# Side-chain swaps in a nanobody against a Berkelbacteria inositol-phosphate phosphatase

The starting design is a 121-residue nanobody (VHH) that sits across two helices of its target, inositol-phosphate phosphatase from Berkelbacteria bacterium. Numbering runs sequentially along each chain and follows no antibody scheme.

Target: MAVDLQTRLQVAKQASFISGDELRRQFEGEWHKGDRDKGVLEADRVSREAIRIFLSQVYPREVIWGKQMGEAPASPSFWVVDSLNGAENFATGDEHFATTVAWVENGEPLVGVVSVPSKRCLYTAIKGGGAFFQDTRLTARTTSRLEDSYVLTGFGHGAGRDRGFEAAMLIKDKVRQLKTREAPALEICSVAAGIHDAFLHFDLQPWEWVAARLILEEAGGKLTDINNQPMKLKSRAALASNGKLHAELTQLLGGHA

Starting binder: QVQLQESGGGLVQAGGSLRLSCAASRSISSFNMMNWYRQPPGMQRELVATIFTNGDAIYADSVKGRFTISRDRARNTVYLQMNSLKPEDTGVYYCNAAEINLPRPDADHYWGQGTQVTVSS

The binder's CDR2 faces the first helix. Phe52 rests on target Gln14 and Phe54, Asn54 hydrogen-bonds to target Gln14, and Ile58 covers target Thr7 and Val11. Framework Lys64 also hydrogen-bonds to that threonine.

On the second helix, CDR1's Met33 lies against target Phe54, Gln57 and Val58. From CDR3, Ile100 meets target Ile53 and Phe54, Leu102 meets target Val46 and Ala50, and Ala107 and His109 contact target Gln57.

Nothing here is measured: the structures are computed, and each effect comes from comparing predicted interfaces. Every mutant is built on, and judged against, the best design so far, which I call the current lead.

## p.Met33Val and p.Asp56Ile

The thing to know about p.Met33Val with p.Asp56Ile is that the pair greatly weakens the predicted interaction. In the starting design, Met33 reaches target Phe54, Gln57 and Val58, while Asp56 only grazes target Gln10 and Gln14. The mutant has no reliable pose, so its contacts are unknown. Valine may be too short to replace methionine, but the two swaps can't be separated.

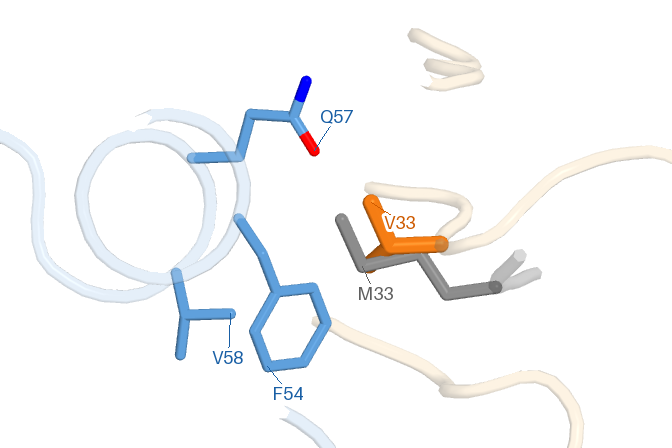
The p.Met33Val site beside target Phe54, Gln57 and Val58, with the old side chain gray, the new one orange and target residues blue. Here and below, any dashes link polar atoms that lie close in one sampled model; a bond that most other predictions lack is treated as absent in the text.

## p.Pro105Arg

The p.Pro105Arg mutant is predicted to bind more tightly than the current lead. Pro105 in CDR3 hardly reaches target Glu49 and Ile53, whereas the long, positive arginine forms a salt bridge with Glu49. That plausibly outweighs its closeness to target Arg52, which shares its charge.

Other contacts shift too. Binder Phe52 picks up target Val11, Thr53 hydrogen-bonds to target Gln14, and Asp56 forms a salt bridge with target Lys13. Meanwhile Ile100 loses target Phe54 and Leu102 loses target Val46. Arg105 is carried forward.

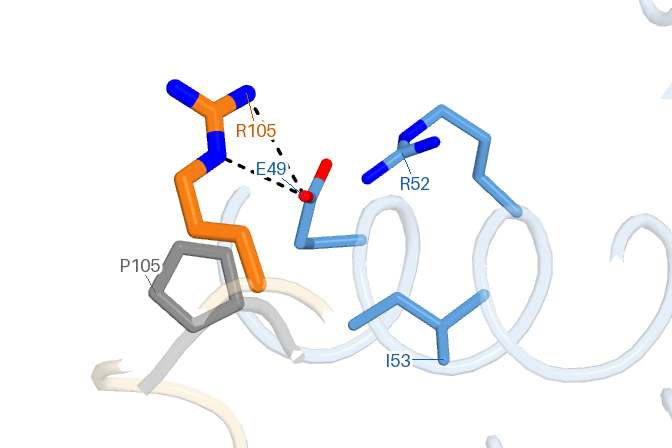
The p.Pro105Arg site with target Glu49, Arg52 and Ile53.

## p.Asp56Glu

With p.Asp56Glu, the binder is expected to hold the target less firmly. Both acids lie against target Gln10 and pair with target Lys13, so the contacts don't explain the drop. Perhaps glutamate's extra methylene adds flexibility without buying anything new. Asp56 stays.

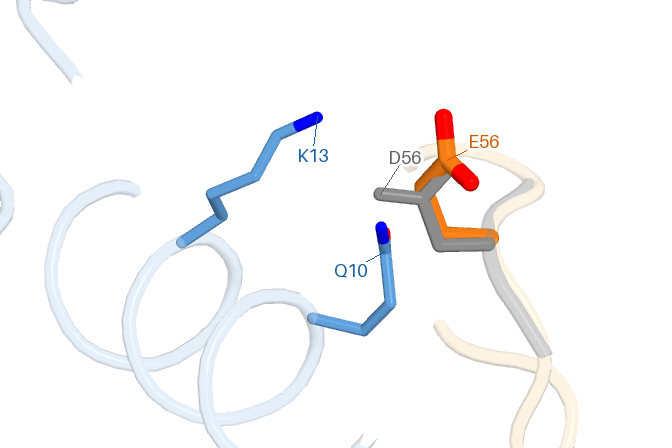
The p.Asp56Glu site with target Gln10 and Lys13.

## p.Asn54Ser and p.Pro103Ala

For predicted binding, p.Asn54Ser together with p.Pro103Ala is beneficial. In the current lead, CDR2's Asn54 only brushes target Lys13 and Gln14, while the smaller serine settles against target Phe17. Neither proline nor alanine at CDR3 position 103 makes a lasting contact. Binder Ile100 regains target Phe54 but gives up Ile18 and Ala50.

The serine is the more visible change, but removing a proline can alter a loop, so neither gets sole credit. Both are carried forward.

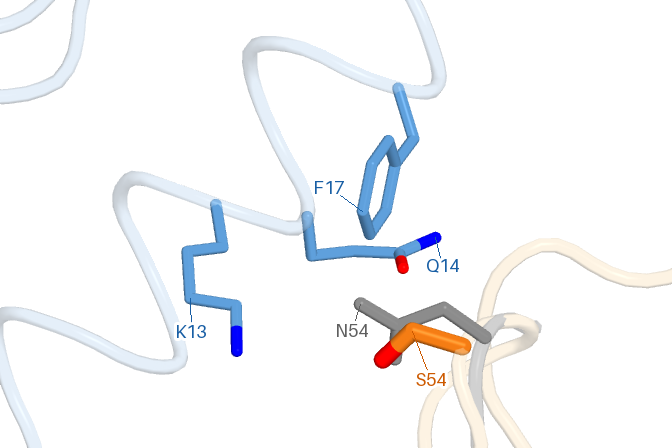
The p.Asn54Ser site with target Lys13, Gln14 and Phe17.

## p.Ser54Gly

The model says p.Ser54Gly leaves the interface about as strong as before. Serine's contact with target Phe17 fades to a glancing approach to Gln14 and Phe17. That suggests the serine side chain contributes little by itself. The current lead keeps Ser54.

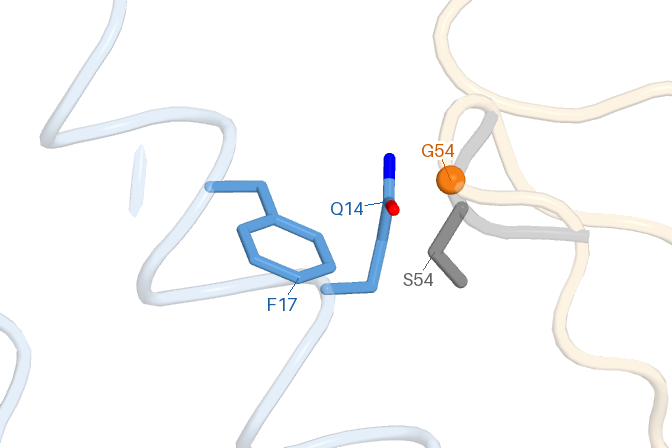
The p.Ser54Gly site with target Gln14 and Phe17.

## p.Ser54Val, p.Asp56Leu, p.Ala57Leu and p.Ile58Val

The thing to know about combining p.Ser54Val, p.Asp56Leu, p.Ala57Leu and p.Ile58Val is that predicted binding falls sharply. In the current lead, Ser54 touches target Phe17, Asp56 pairs with target Lys13, Ala57 skims target Gln10, and Ile58 covers target Thr7 and Gln10.

No trustworthy pose emerges for the mutant. A greasier CDR2 with no acid probably suits this partly polar helix poorly, though no single swap can be blamed.

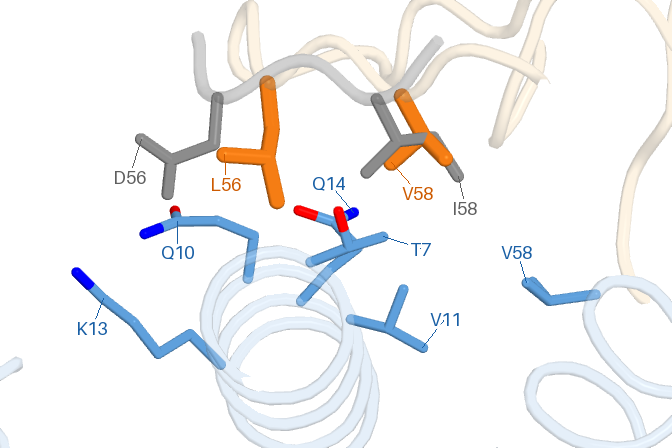
The p.Asp56Leu and p.Ile58Val sites with target Thr7, Gln10, Val11, Lys13, Gln14 and Val58.

## p.Met33Lys and p.Asp56Gly

The mutant carrying p.Met33Lys and p.Asp56Gly is predicted to bind far less tightly than the current lead. Met33 sits on target Phe54 and Gln57, but lysine leaves the aromatic ring and barely reaches target Gln57 and Val58. Gly56 drops the salt bridge to target Lys13 and only skims Gln10.

New hydrogen bonds from binder Ser54 to target Gln14 don't compensate. A charge beside a hydrophobic patch and a lost ion pair are both plausible costs.

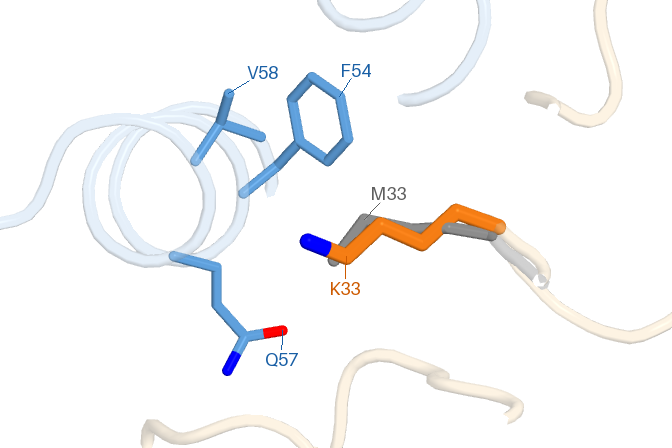
The p.Met33Lys site with target Phe54, Gln57 and Val58.

## p.Phe52Tyr and p.Ile100Val

With p.Phe52Tyr and p.Ile100Val, the binder is expected to grip the target much more weakly, and its placement becomes uncertain. Both original residues are central: Phe52 contacts target Gln10, Val11, Gln14 and Phe54, and Ile100 contacts target Ile53 and Phe54. Adding a hydroxyl to one and trimming a carbon from the other may spoil a close fit, but this mutant can't tell us which matters.

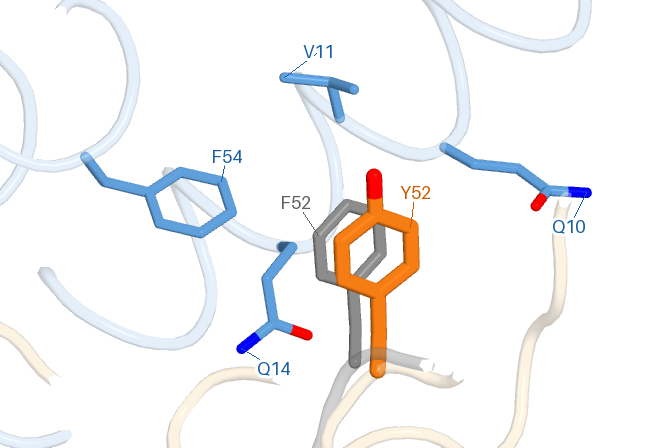
The p.Phe52Tyr site with target Gln10, Val11, Gln14 and Phe54.

## p.Thr53Tyr, p.Ser54Gly, p.Asp56Phe and p.Ala57Thr

For predicted binding, the set of p.Thr53Tyr, p.Ser54Gly, p.Asp56Phe and p.Ala57Thr is harmful. Tyr53 loses threonine's hydrogen bond to target Gln14, and Gly54 comes away from target Phe17. Phe56 still leans on target Gln10 but cannot pair with Lys13, and Thr57 makes no stable contact.

Binder Asn32 also loses its backbone hydrogen bond with target Gln14, Lys64 its salt bridge with target Asp4, and Phe52 its contact with target Gln10. Some new hydrophobic contacts from Phe52 and Ile100 apparently don't repay those losses.

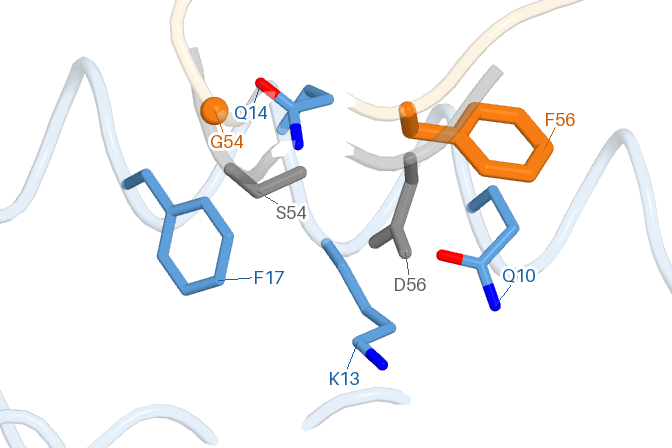
The p.Asp56Phe and p.Ser54Gly sites with target Gln10, Lys13, Gln14 and Phe17.

## p.Asp56Asn and p.Ala107Val

The model says p.Asp56Asn with p.Ala107Val weakens the interface. Neutral Asn56 trades the salt bridge with target Lys13 for a hydrogen bond to target Gln10, while Val107 rests on target Gln57 just as alanine does.

Elsewhere, binder Ser54 and Ile100 gain contacts, but Asn32 lets go of target Gln14 and Ile18, and Phe52 of target Gln10. The missing charge is a reasonable suspect, though it isn't isolated here.

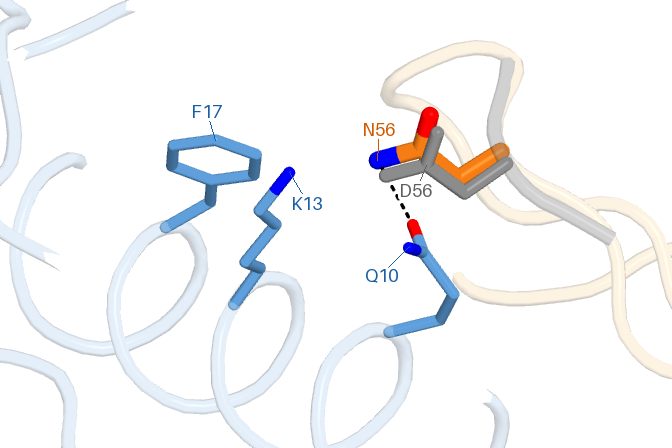
The p.Asp56Asn site with target Gln10, Lys13 and Phe17.

## p.Ile100Leu

The thing to know about p.Ile100Leu is that it greatly weakens the predicted interaction. Leucine keeps isoleucine's contacts with target Ile53 and Phe54 and even adds Ala50, so the contacts alone offer no explanation. The two residues are isomers, which suggests that this spot depends on isoleucine's exact shape, branched right beside the backbone.

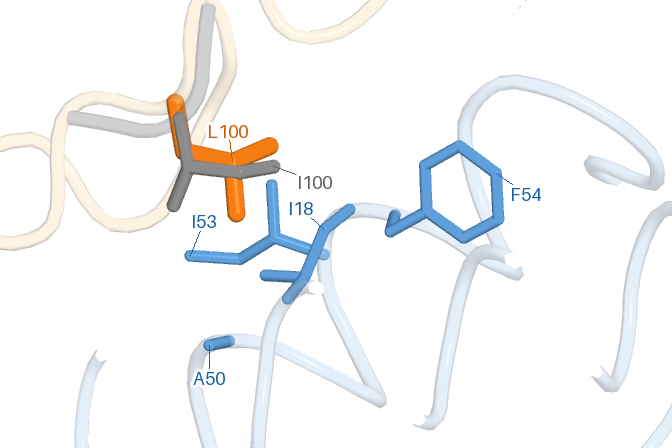
The p.Ile100Leu site with target Ile18, Ala50, Ile53 and Phe54.

## p.Ser54Gly, p.Ile100Trp, p.Arg105Lys and p.Asp106Glu

The mutant with p.Ser54Gly, p.Ile100Trp, p.Arg105Lys and p.Asp106Glu is predicted to bind far less tightly, and it has no dependable pose. In the current lead, Arg105 pairs with target Glu49 and Asp106 hydrogen-bonds to target Gln57; their replacements keep the charges but change the geometry.

Gly54 is tolerated alone, so it is an unlikely culprit. Bulky tryptophan against target Ile53 and Phe54 is my main suspect, given how poorly even leucine fares, but that remains an inference.

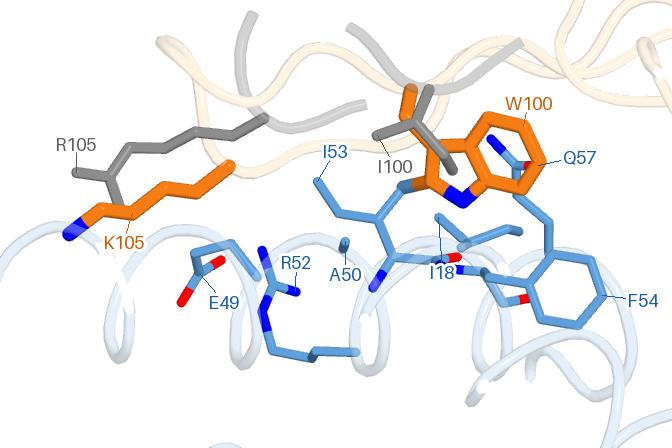
The p.Ile100Trp and p.Arg105Lys sites with target Ile18, Glu49, Ala50, Arg52, Ile53, Phe54 and Gln57.

## p.Leu102Ile

With p.Leu102Ile, the binder may well bind much as before, going by the prediction. Leucine touches target Val46, Glu49 and Ala50, while isoleucine keeps Val46 and shifts toward Glu22. This part of the site seems less particular about branching than the spot around binder Ile100. Leu102 stays.

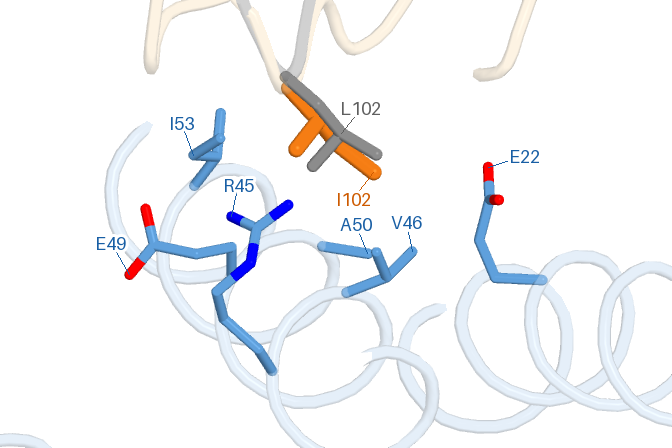
The p.Leu102Ile site with target Glu22, Arg45, Val46, Glu49, Ala50 and Ile53.

## p.Phe52Tyr

For predicted binding, p.Phe52Tyr on its own is very harmful. Phenylalanine nestles among target Gln10, Val11, Gln14 and Phe54, and with tyrosine the model finds no convincing pose. The added hydroxyl probably lacks room or a hydrogen-bond partner. This swap is enough to account for the earlier result with p.Ile100Val, leaving the valine's own effect unknown.

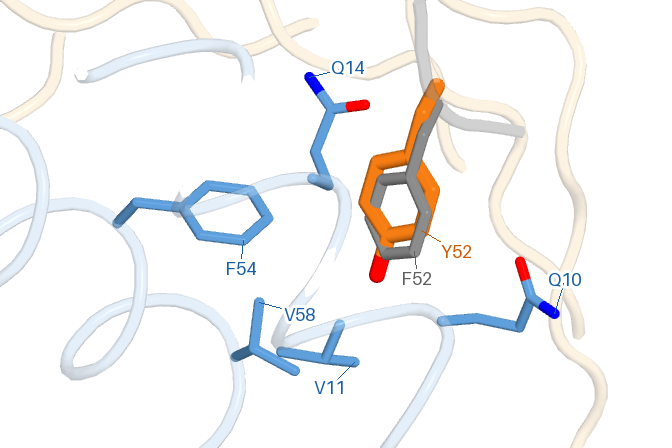
The p.Phe52Tyr site with target Gln10, Val11, Gln14, Phe54 and Val58.

## p.Ser54Asp, p.Asp56Gly, p.Glu99Lys and p.Ala107Val

The model says that p.Ser54Asp, p.Asp56Gly, p.Glu99Lys and p.Ala107Val together strengthen the interface. Asp54 keeps the contact with target Phe17 and takes over the salt bridge to Lys13, while Gly56 only grazes target Gln10. Position 99 has no persistent contact before or after, and Val107 stays on target Gln57.

Binder Ile100 adds target Ile18 and Leu102 adds target Glu22, while Met33 and Asp106 lose target Gln57. Gly56 and Val107 each appear in a weaker mutant above, but both of those lack a bridge to Lys13. Moving the acid may therefore be what makes Gly56 acceptable, although no swap is isolated. All four are carried forward.

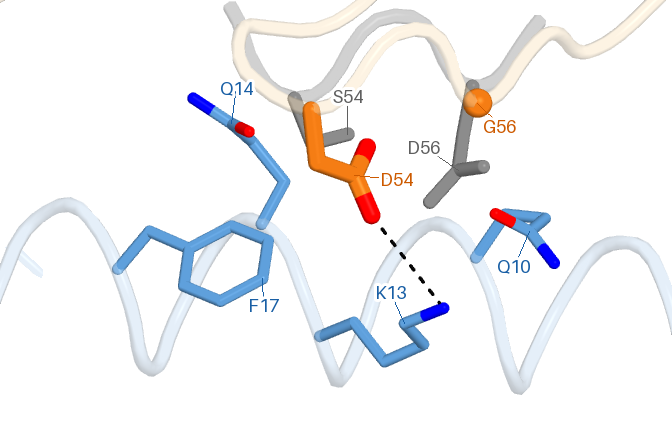
The p.Ser54Asp and p.Asp56Gly sites with target Gln10, Lys13, Gln14 and Phe17.

## p.Gly56Lys, p.Ile58Ala, p.Asp106Ser and p.His109Arg

The thing to know about p.Gly56Lys, p.Ile58Ala, p.Asp106Ser and p.His109Arg is that together they severely weaken predicted binding, leaving no credible pose. In the current lead, Ile58 covers target Thr7, Gln10 and Val11, and His109 hydrogen-bonds to target Gln57. Gly56 and Asp106 make only marginal contact. Alanine would remove much of that cover, and Lys56 could repel target Lys13, but the blame can't be divided.

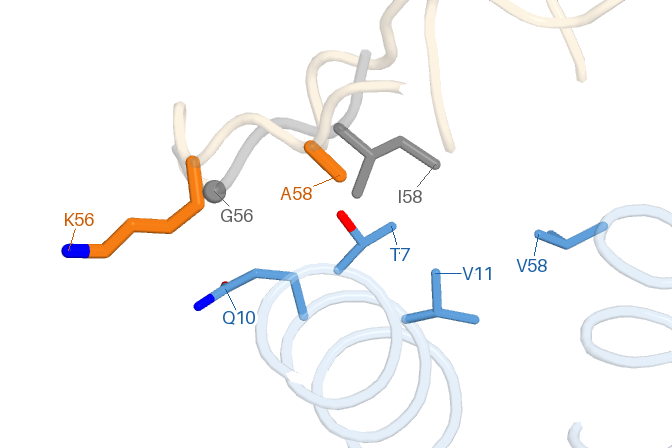
The p.Ile58Ala and p.Gly56Lys sites with target Thr7, Gln10, Val11 and Val58.

## The final design and what the target wants

The best design overall carries p.Asn54Asp, p.Asp56Gly, p.Glu99Lys, p.Pro103Ala, p.Pro105Arg and p.Ala107Val relative to the start. It is predicted to bind far better than the starting design, with a confidently modelled interface.

Final binder: QVQLQESGGGLVQAGGSLRLSCAASRSISSFNMMNWYRQPPGMQRELVATIFTDGGAIYADSVKGRFTISRDRARNTVYLQMNSLKPEDTGVYYCNAAKINLARRDVDHYWGQGTQVTVSS

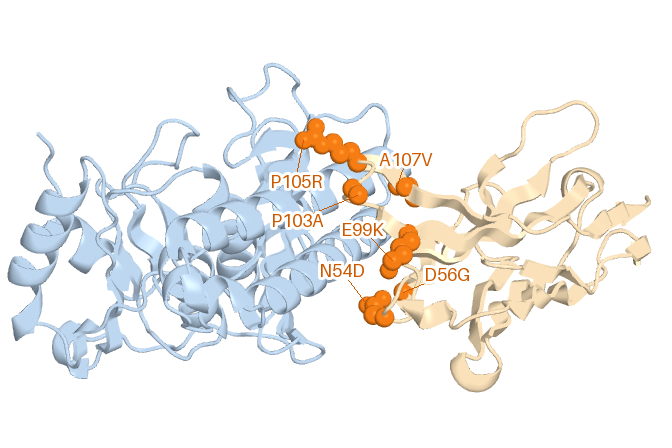
The whole final complex, with the target pale blue, the binder pale orange and the side chains that differ from the start as orange spheres.

The predictions favor a closely fitted hydrophobic center around target Phe54, made by binder Phe52, Ile100 and Met33. The evidence is firmest for Phe52 and Ile100, where single conservative swaps are very costly. Met33, like Ile58 over target Thr7 and Val11, changes only alongside other swaps, always with poor results. Position 102 accepts either leucine or isoleucine.

Around that center, the predictions favor polar partners. These are a short CDR2 acid for target Lys13, at binder position 54 or 56, hydrogen bonds from Asn32 and Thr53 to target Gln14, and His109 for target Gln57, with framework Lys64 pairing with target Asp4. Arginine is preferred to proline at 105, though the reason is uncertain: the final model shows it near the like-charged target Arg45, without its earlier bridge to Glu49.

On these predictions, avoid tyrosine at 52, leucine or added bulk at 100, and leaving target Lys13 without an acidic partner.